# Mutating a minibinder against Elongator complex protein 2

The target was Elongator complex protein 2 from *Cladocopium goreaui*.

Target sequence: MQLFARGAGIHGIPLPEAGECINDVVFDSYGTRLAVCTNSCILIYGAQEDWPQLARIDGAHYDAIWRLSWSHSQRGDLLVSCSEDRQVIVWTEQGFAWKKCFQKTLGAPVLDVRFASPALGIKFAAITAESQVSVFECTTHTTLQCWESQDVMIQGKGKPGAVDWQQP

Starting binder sequence: GIRLTAAIVMTPDGRQAVEILATDDDDDDDDDEELILVLVFDKDENGNQYLAEVERVRERRRR

In silico complex, binder last:
Amino acid sequence: MQLFARGAGIHGIPLPEAGECINDVVFDSYGTRLAVCTNSCILIYGAQEDWPQLARIDGAHYDAIWRLSWSHSQRGDLLVSCSEDRQVIVWTEQGFAWKKCFQKTLGAPVLDVRFASPALGIKFAAITAESQVSVFECTTHTTLQCWESQDVMIQGKGKPGAVDWQQP
Amino acid sequence: GIRLTAAIVMTPDGRQAVEILATDDDDDDDDDEELILVLVFDKDENGNQYLAEVERVRERRRR
Repeated sequence: MQLFARGAGIHGIPLPEAGECINDVVFDSYGTRLAVCTNSCILIYGAQEDWPQLARIDGAHYDAIWRLSWSHSQRGDLLVSCSEDRQVIVWTEQGFAWKKCFQKTLGAPVLDVRFASPALGIKFAAITAESQVSVFECTTHTTLQCWESQDVMIQGKGKPGAVDWQQP
Repeated sequence: GIRLTAAIVMTPDGRQAVEILATDDDDDDDDDEELILVLVFDKDENGNQYLAEVERVRERRRR
């Protein structure tokens, strides 16, 4: 079982400048790496003796990065990020570098994002500040190049559980 | 197997920290958690977050 963690600083104390708050932390599925997102970047640490910083992803989002979610594919680990800049970005690890394989701008800031279980394929849900839920699914698992989207109507306002994959 | 989860907390001096909790979900139930690590973050001279301290802990789940 893996729980989403929420930072106290999503709307926390404003910083004088760009403001650096940690907004989310998530382990990969094997507990071997921890991904951390801030108001400006994504940091990835190895869960080993001295917790080395394995990667830093800068400049991809132009505003606070609110949530991260890991998944696993035949081609390796995947990470999805969502941001106040209205974007969702899927990252894949290639040769110790993290590269975008999917990027989409939504109609409002994206508050939460979560991959479904890998048993359900490569797909994730995102919810915006306007409570619009969209589901994105990769249809080309060997290349990760082709993605489809579907809007989902949900009663009431969205909540973190709105990306819950427990469907009948 | 052993599952790890993470939660963001604030230290009394205003820094952010990440608590790492371990749960053995192959056992009888999953309400038996243990805090095993605290990762304390700080900001460098450019305002960037970095991992400043790693504290090993063994503390049963708080109810």

Every structure and outcome below reflects how a predictive model saw the interface, and none was measured in a laboratory.

## Design 1

The starting binder received two mutations, L to F at position 51 and V to P at position 54. The modelled interface deteriorated. Both positions lay in the binder's fourth strand, where L51 had rested against target Y45 and W51, and V54 against target W51. The mutant could not be placed reliably on the target. Proline lacks the backbone NH used in strand pairing and phenylalanine needs more room than leucine, so either may have contributed. Neither was kept.

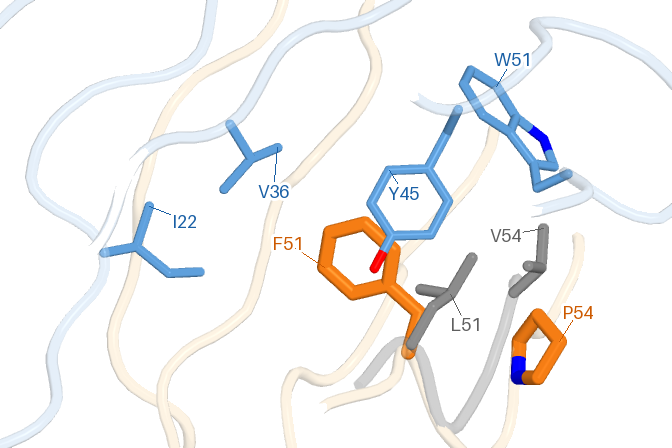
L to F at position 51 and V to P at position 54, with old side chains in gray, new ones in orange, and target I22, V36, Y45 and W51 in blue. Here and below, any dashes link polar atoms that lie close in one sampled model; only those that persist from model to model count as bonds in the text.

## Design 2

This design combined A to E at position 6, Q to F at position 49 and R to E at position 56. Relative to the start, the modelled interface deteriorated. Binder A6, in the first strand, had sat against target V25 and F27. In the fourth strand, Q49 had touched target E20 and T38 and hydrogen-bonded to the E20 backbone, while R56 had only grazed target E49.

No dependable binding arrangement emerged. Glutamate plausibly suited neither the nonpolar surface facing position 6 nor the acidic loop near position 56, and phenylalanine could not supply glutamine's hydrogen bond, but these effects were not separated.

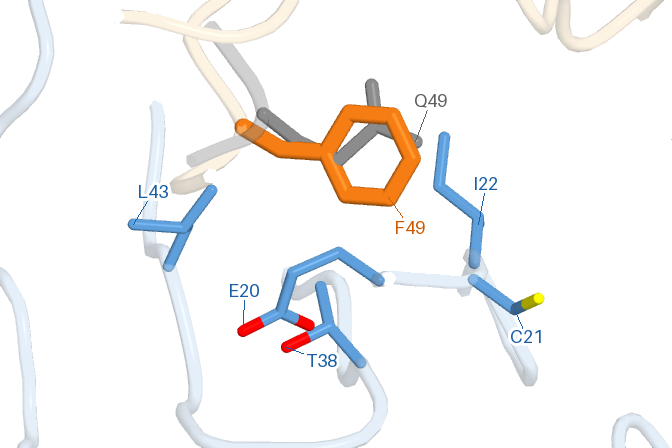
Q to F at position 49, with target E20, C21, I22, T38 and L43.

## Design 3

With L to M at position 4, A to R at position 6 and D to S at position 25, the modelled interface deteriorated sharply from the start. Binder L4 had lain against target F27, which A6 also touched, whereas the loop residue D25 had no regular partner. The prediction left the mutant's placement uncertain. A long, charged arginine may have fitted poorly where alanine had met target V25 and F27, although the other mutations could have shared the blame.

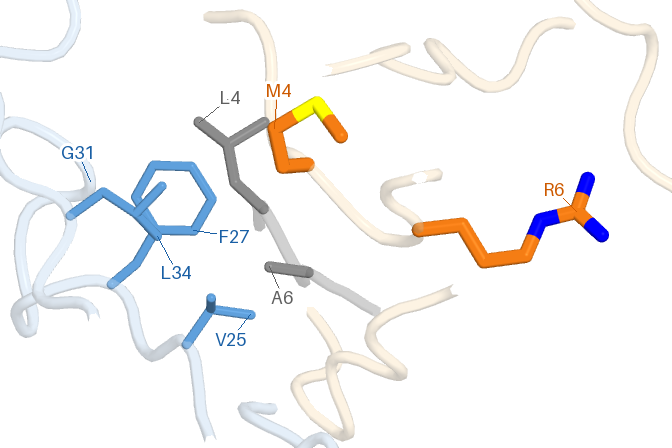
A to R at position 6 and L to M at position 4, laid onto the earlier design's pose, with target V25, F27, G31 and L34.

## Design 4

The starting binder was next given D to E at position 25, L to G at position 37 and Q to I at position 49. The modelled interface improved greatly. Binder I49 gave up glutamine's hydrogen bond but still met target E20 and T38, and also reached C21. Glycine at position 37, in the third strand, lost leucine's contact with target W51, and position 25 remained without a partner. Elsewhere, binder Q16 gained contact with target L15, and binder N48 lost its hydrogen bond to target R56.

Nonpolar packing by isoleucine was a plausible source of the gain, but no design tested it alone. All three mutations were carried forward in the new best design so far.

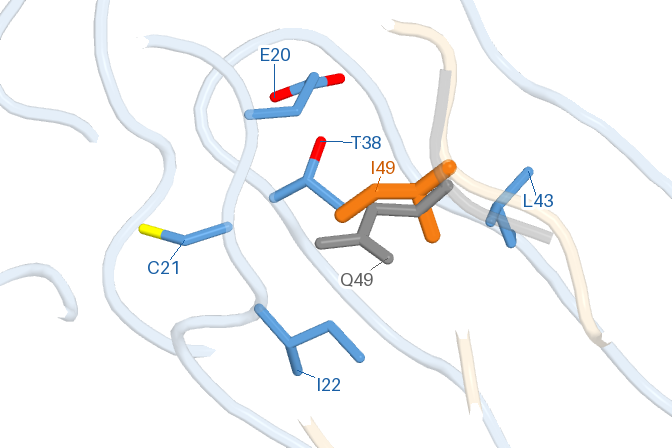
Q to I at position 49, with target E20, C21, I22, T38 and L43.

## Design 5

A single mutation, L to F at position 51, was made in design 4, and the modelled interface deteriorated sharply. In that background binder L51 touched target Y45. Phenylalanine kept this contact and added target W51, while binder Q16 lost touch with target L15. Reaching another aromatic residue therefore did not ensure a better fit. The rigid ring may have been too bulky for a space that accommodated leucine.

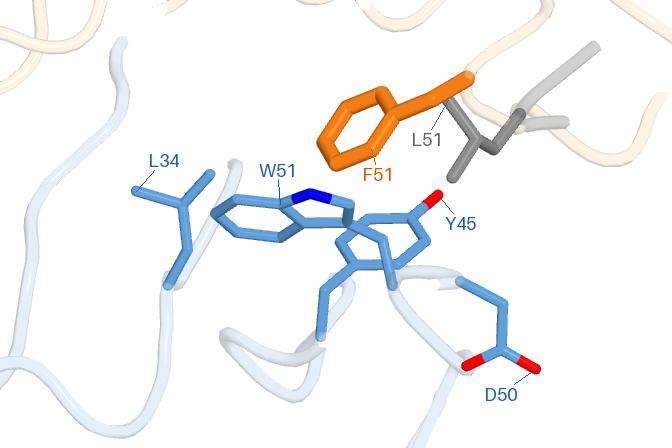
L to F at position 51, with target L34, Y45, D50 and W51.

## Design 6

Mutating V to Y at position 54 left the modelled interface about as good as in design 4. Tyrosine leaned on target W51, as valine had. Binder Q16 lost its contact with target L15, and binder R56 lost a hydrogen bond to the backbone of target E49. Position 54 apparently had room for a larger side chain but drew no net benefit from it, and valine stayed.

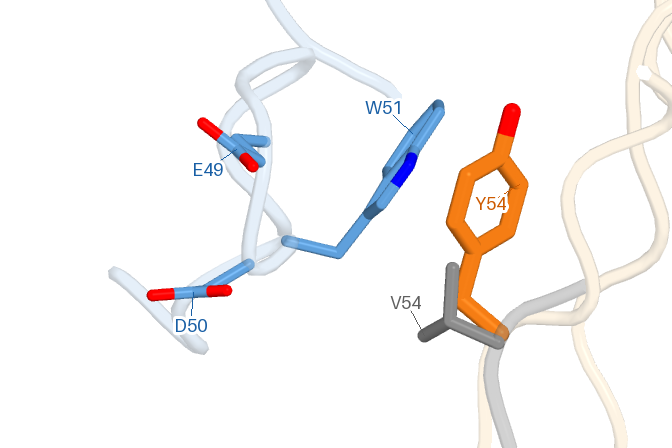
V to Y at position 54, with target E49, D50 and W51.

## Design 7

When F to L at position 41 was introduced into design 4, the modelled interface deteriorated severely. From the binder's third strand, F41 had spanned target I22 and Y45. With leucine there, the prediction no longer settled on a binding arrangement. Both side chains are hydrophobic, so the result suggested that this site needed the reach or flat aromatic face of phenylalanine.

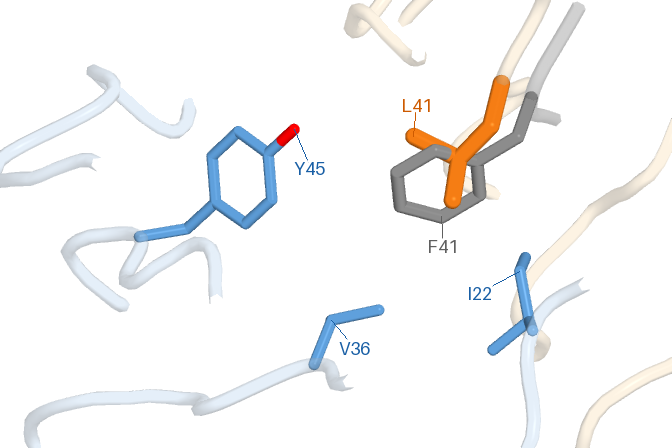
F to L at position 41, with target I22, V36 and Y45.

## Design 8

The mutation V to T at position 18 caused a large deterioration of the modelled interface relative to design 4. This second-strand residue touched target V25 both before and after. Binder Q16 lost target L15, but that had also happened without penalty in design 6, so the contacts explained little. Threonine resembles valine in shape but replaces a methyl group with a hydroxyl, and burying that polar group against a nonpolar surface was a likely cost.

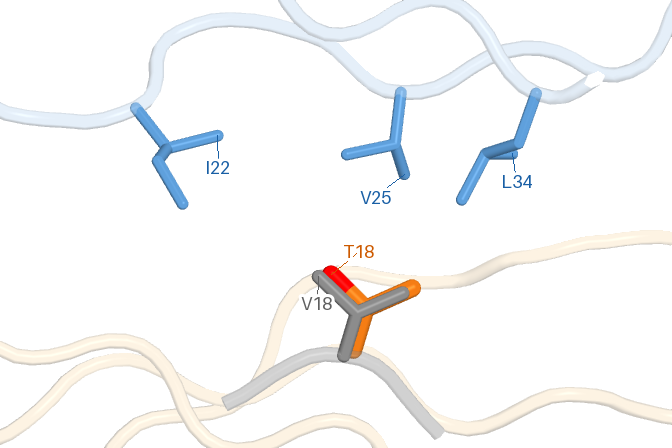
V to T at position 18, with target I22, V25 and L34.

## Design 9

Design 4 was altered by T to I at position 5, Q to T at position 16 and N to Q at position 48. The modelled interface deteriorated greatly. Binder Q16, in the second strand, had contacted target L15, C21 and I22 and hydrogen-bonded to the I22 backbone. The shorter threonine retained only the packing against I22. Binder Q48 gained a hydrogen bond to target R56, and position 5 still only brushed target F27. The losses at position 16 offered the simplest explanation, though that mutation was not isolated.

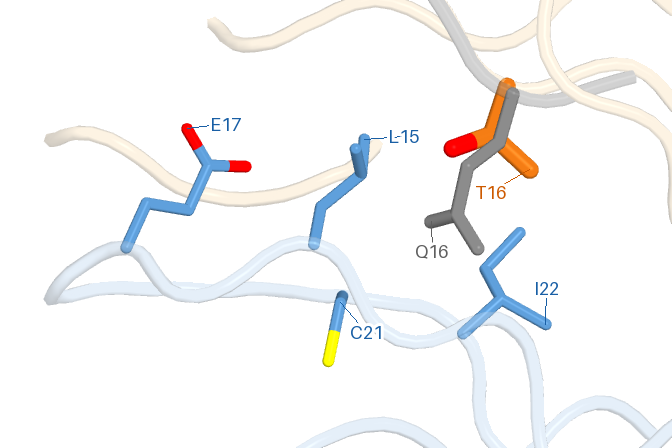
Q to T at position 16, with target L15, E17, C21 and I22.

## Design 10

Here the mutations were Q to L at position 16, I to Q at position 49 and R to A at position 56. Compared with design 4, the modelled interface deteriorated severely, and the binder's location on the target became uncertain. Leucine's side chain could not hydrogen-bond to the backbone of target I22. Glutamine replaced the isoleucine that had met target E20, C21 and T38. Alanine could reproduce neither the salt bridges from binder R56 to target E49 and D50 nor its hydrogen bond to the E49 backbone. Any of these changes could have mattered.

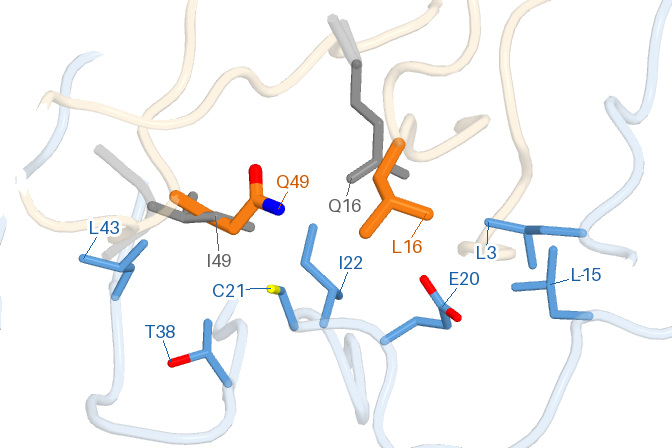
Q to L at position 16 and I to Q at position 49, with target residues including L15, E20, C21, I22 and T38.

## Design 11

Adding D to V at position 32 and E to V at position 33 to design 4 improved the modelled interface. Neither third-strand position made lasting contact with the target before or after, and binder Q16 lost target L15, so the contacts did not account for the gain. Valine favors strand conformations, and removing charges from a very acidic stretch may also have steadied the binder. Both mutations were kept, making this the best design so far.

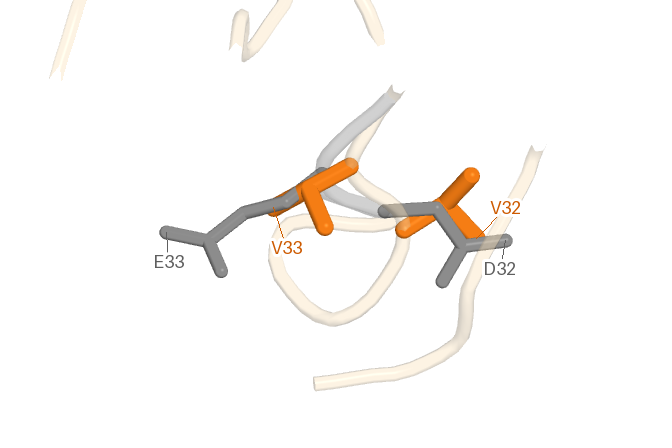
D to V at position 32 and E to V at position 33, with no target residue close enough to be drawn.

## Design 12

After I to Y at position 20, the modelled interface was roughly level with that of design 11. Both side chains reached from the second strand to target F27 and W51. Binder L4 gained contact with target G31, and binder I49 recovered contacts with target C21 and T38 that had not held steadily in design 11. The aromatic patch seemed to accept either side chain, and isoleucine was retained.

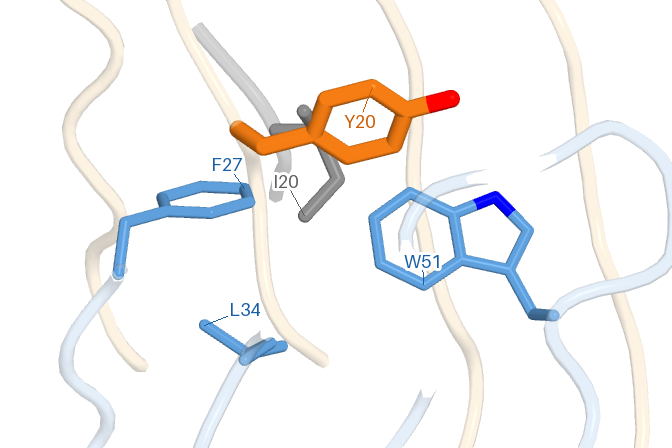
I to Y at position 20, with target F27, L34 and W51.

## Design 13

Design 11 then received A to E at position 7, and the modelled interface improved. This first-strand residue only skimmed target V25, whether alanine or glutamate. Binder I49 again picked up target C21 and T38, but the same contacts had brought no improvement in design 12, so the cause remained unclear. Because neighboring side chains in a strand point opposite ways, glutamate probably faced away from the nonpolar surface covered by binder A6 and I8. This became the best design so far.

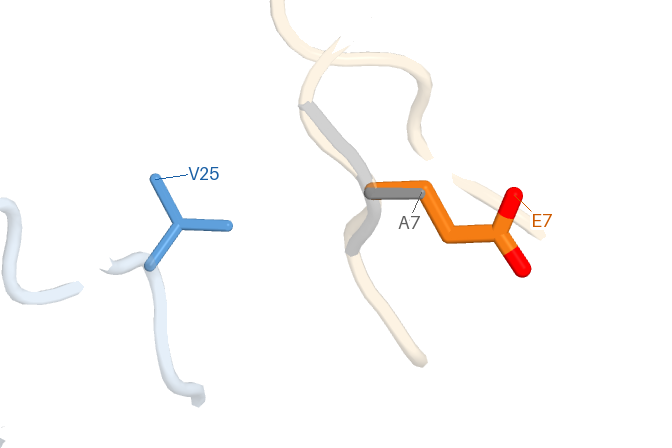
A to E at position 7, with target V25.

## Design 14

Pairing F to M at position 41 with L to F at position 51 made the modelled interface deteriorate sharply from design 13. Binder M41 held target I22 but lost Y45. Binder F51 touched target Y45 and W51, and binder I49 additionally reached target L43. The result agreed with designs 5 and 7, in which changing either position alone had been costly. A ring added at position 51 apparently could not replace the one removed from position 41.

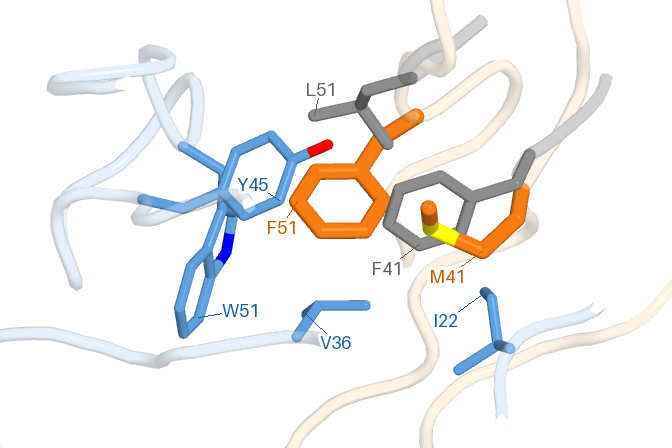
F to M at position 41 and L to F at position 51, with target I22, V36, Y45 and W51.

## Design 15

This design carried T to S at position 5, T to L at position 11 and D to P at position 30. The modelled interface was essentially unchanged from design 13. Binder position 5 kept its glancing contact with target F27, while position 11 in the first strand and position 30 in a loop had no consistent target partner. These peripheral mutations appeared to be tolerated together, but none was adopted.

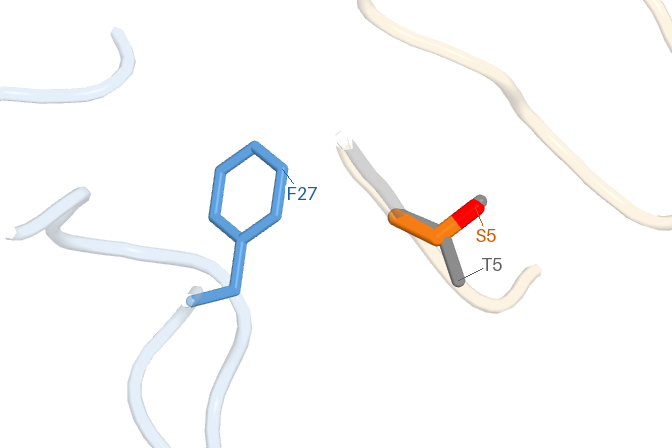
T to S at position 5, with target F27.

## Design 16

Design 13 was given V to D at position 32, I to Y at position 49 and E to R at position 55. The modelled interface deteriorated. Binder Y49 preserved the contacts with target E20, C21 and T38, added I22, and hydrogen-bonded through its backbone to target R56. Binder positions 32 and 55 stayed without regular partners, so the contacts did not explain the decline. Restoring aspartate may have undone part of the gain in design 11, but the mutations were not separated, and all were discarded.

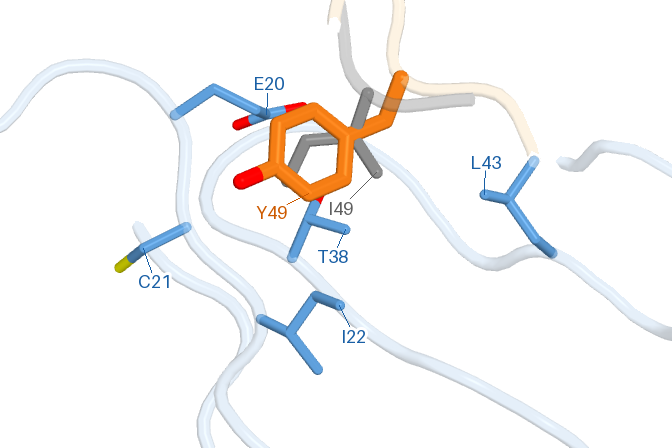
I to Y at position 49, with target E20, C21, I22, T38 and L43.

## The best design

Design 13 was the best overall, with a confidently modelled interface that was greatly improved over the start. It carried A to E at position 7, D to E at position 25, D to V at position 32, E to V at position 33, L to G at position 37 and Q to I at position 49.

Final binder sequence: GIRLTAEIVMTPDGRQAVEILATDEDDDDDDVVELIGVLVFDKDENGNIYLAEVERVRERRRR

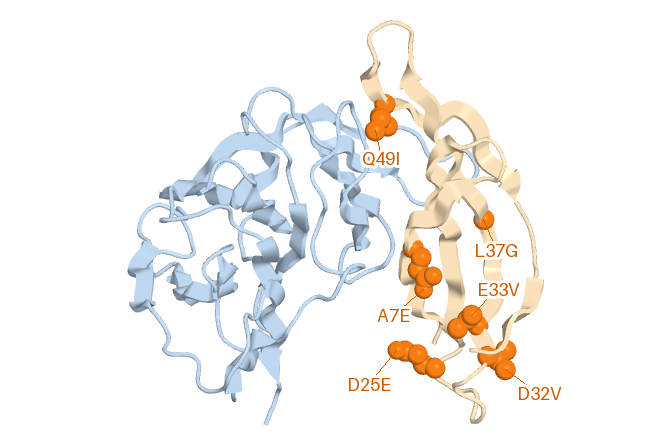
The whole final complex, with the target in pale blue, the binder in pale orange and side chains that differ from the start as orange spheres.

## What this target wants from a binder

The predictions favored a mostly nonpolar sheet face over target I22, V25, F27, Y45 and W51. The clearest preferences in the binder were aromatic F41 against target I22 and Y45, leucine at position 51 against target Y45, and nonpolar V18 against target V25. Binder L4, A6 and I8 covered the target stretch from I22 to F27, while binder I20, L39 and V54 met target W51. Positions 20 and 54 each accepted tyrosine without benefit.

Around this core, the favored design used binder Q16 and K43 to hydrogen-bond to the backbone of target I22 and E20, respectively, binder R56 to form a salt bridge with target E49, and binder I49 to cover target E20, C21 and T38. Support for these came only from contacts or combined mutations. The predictions also favored glutamate at binder position 7 and the valine pair at 32 and 33, despite little or no direct contact.

They disfavored leucine at binder position 41, phenylalanine at 51 and threonine at 18, along with combinations that put a charge at position 6 or replaced Q16. Extra contacts alone were a poor guide to whether the modelled interface would improve.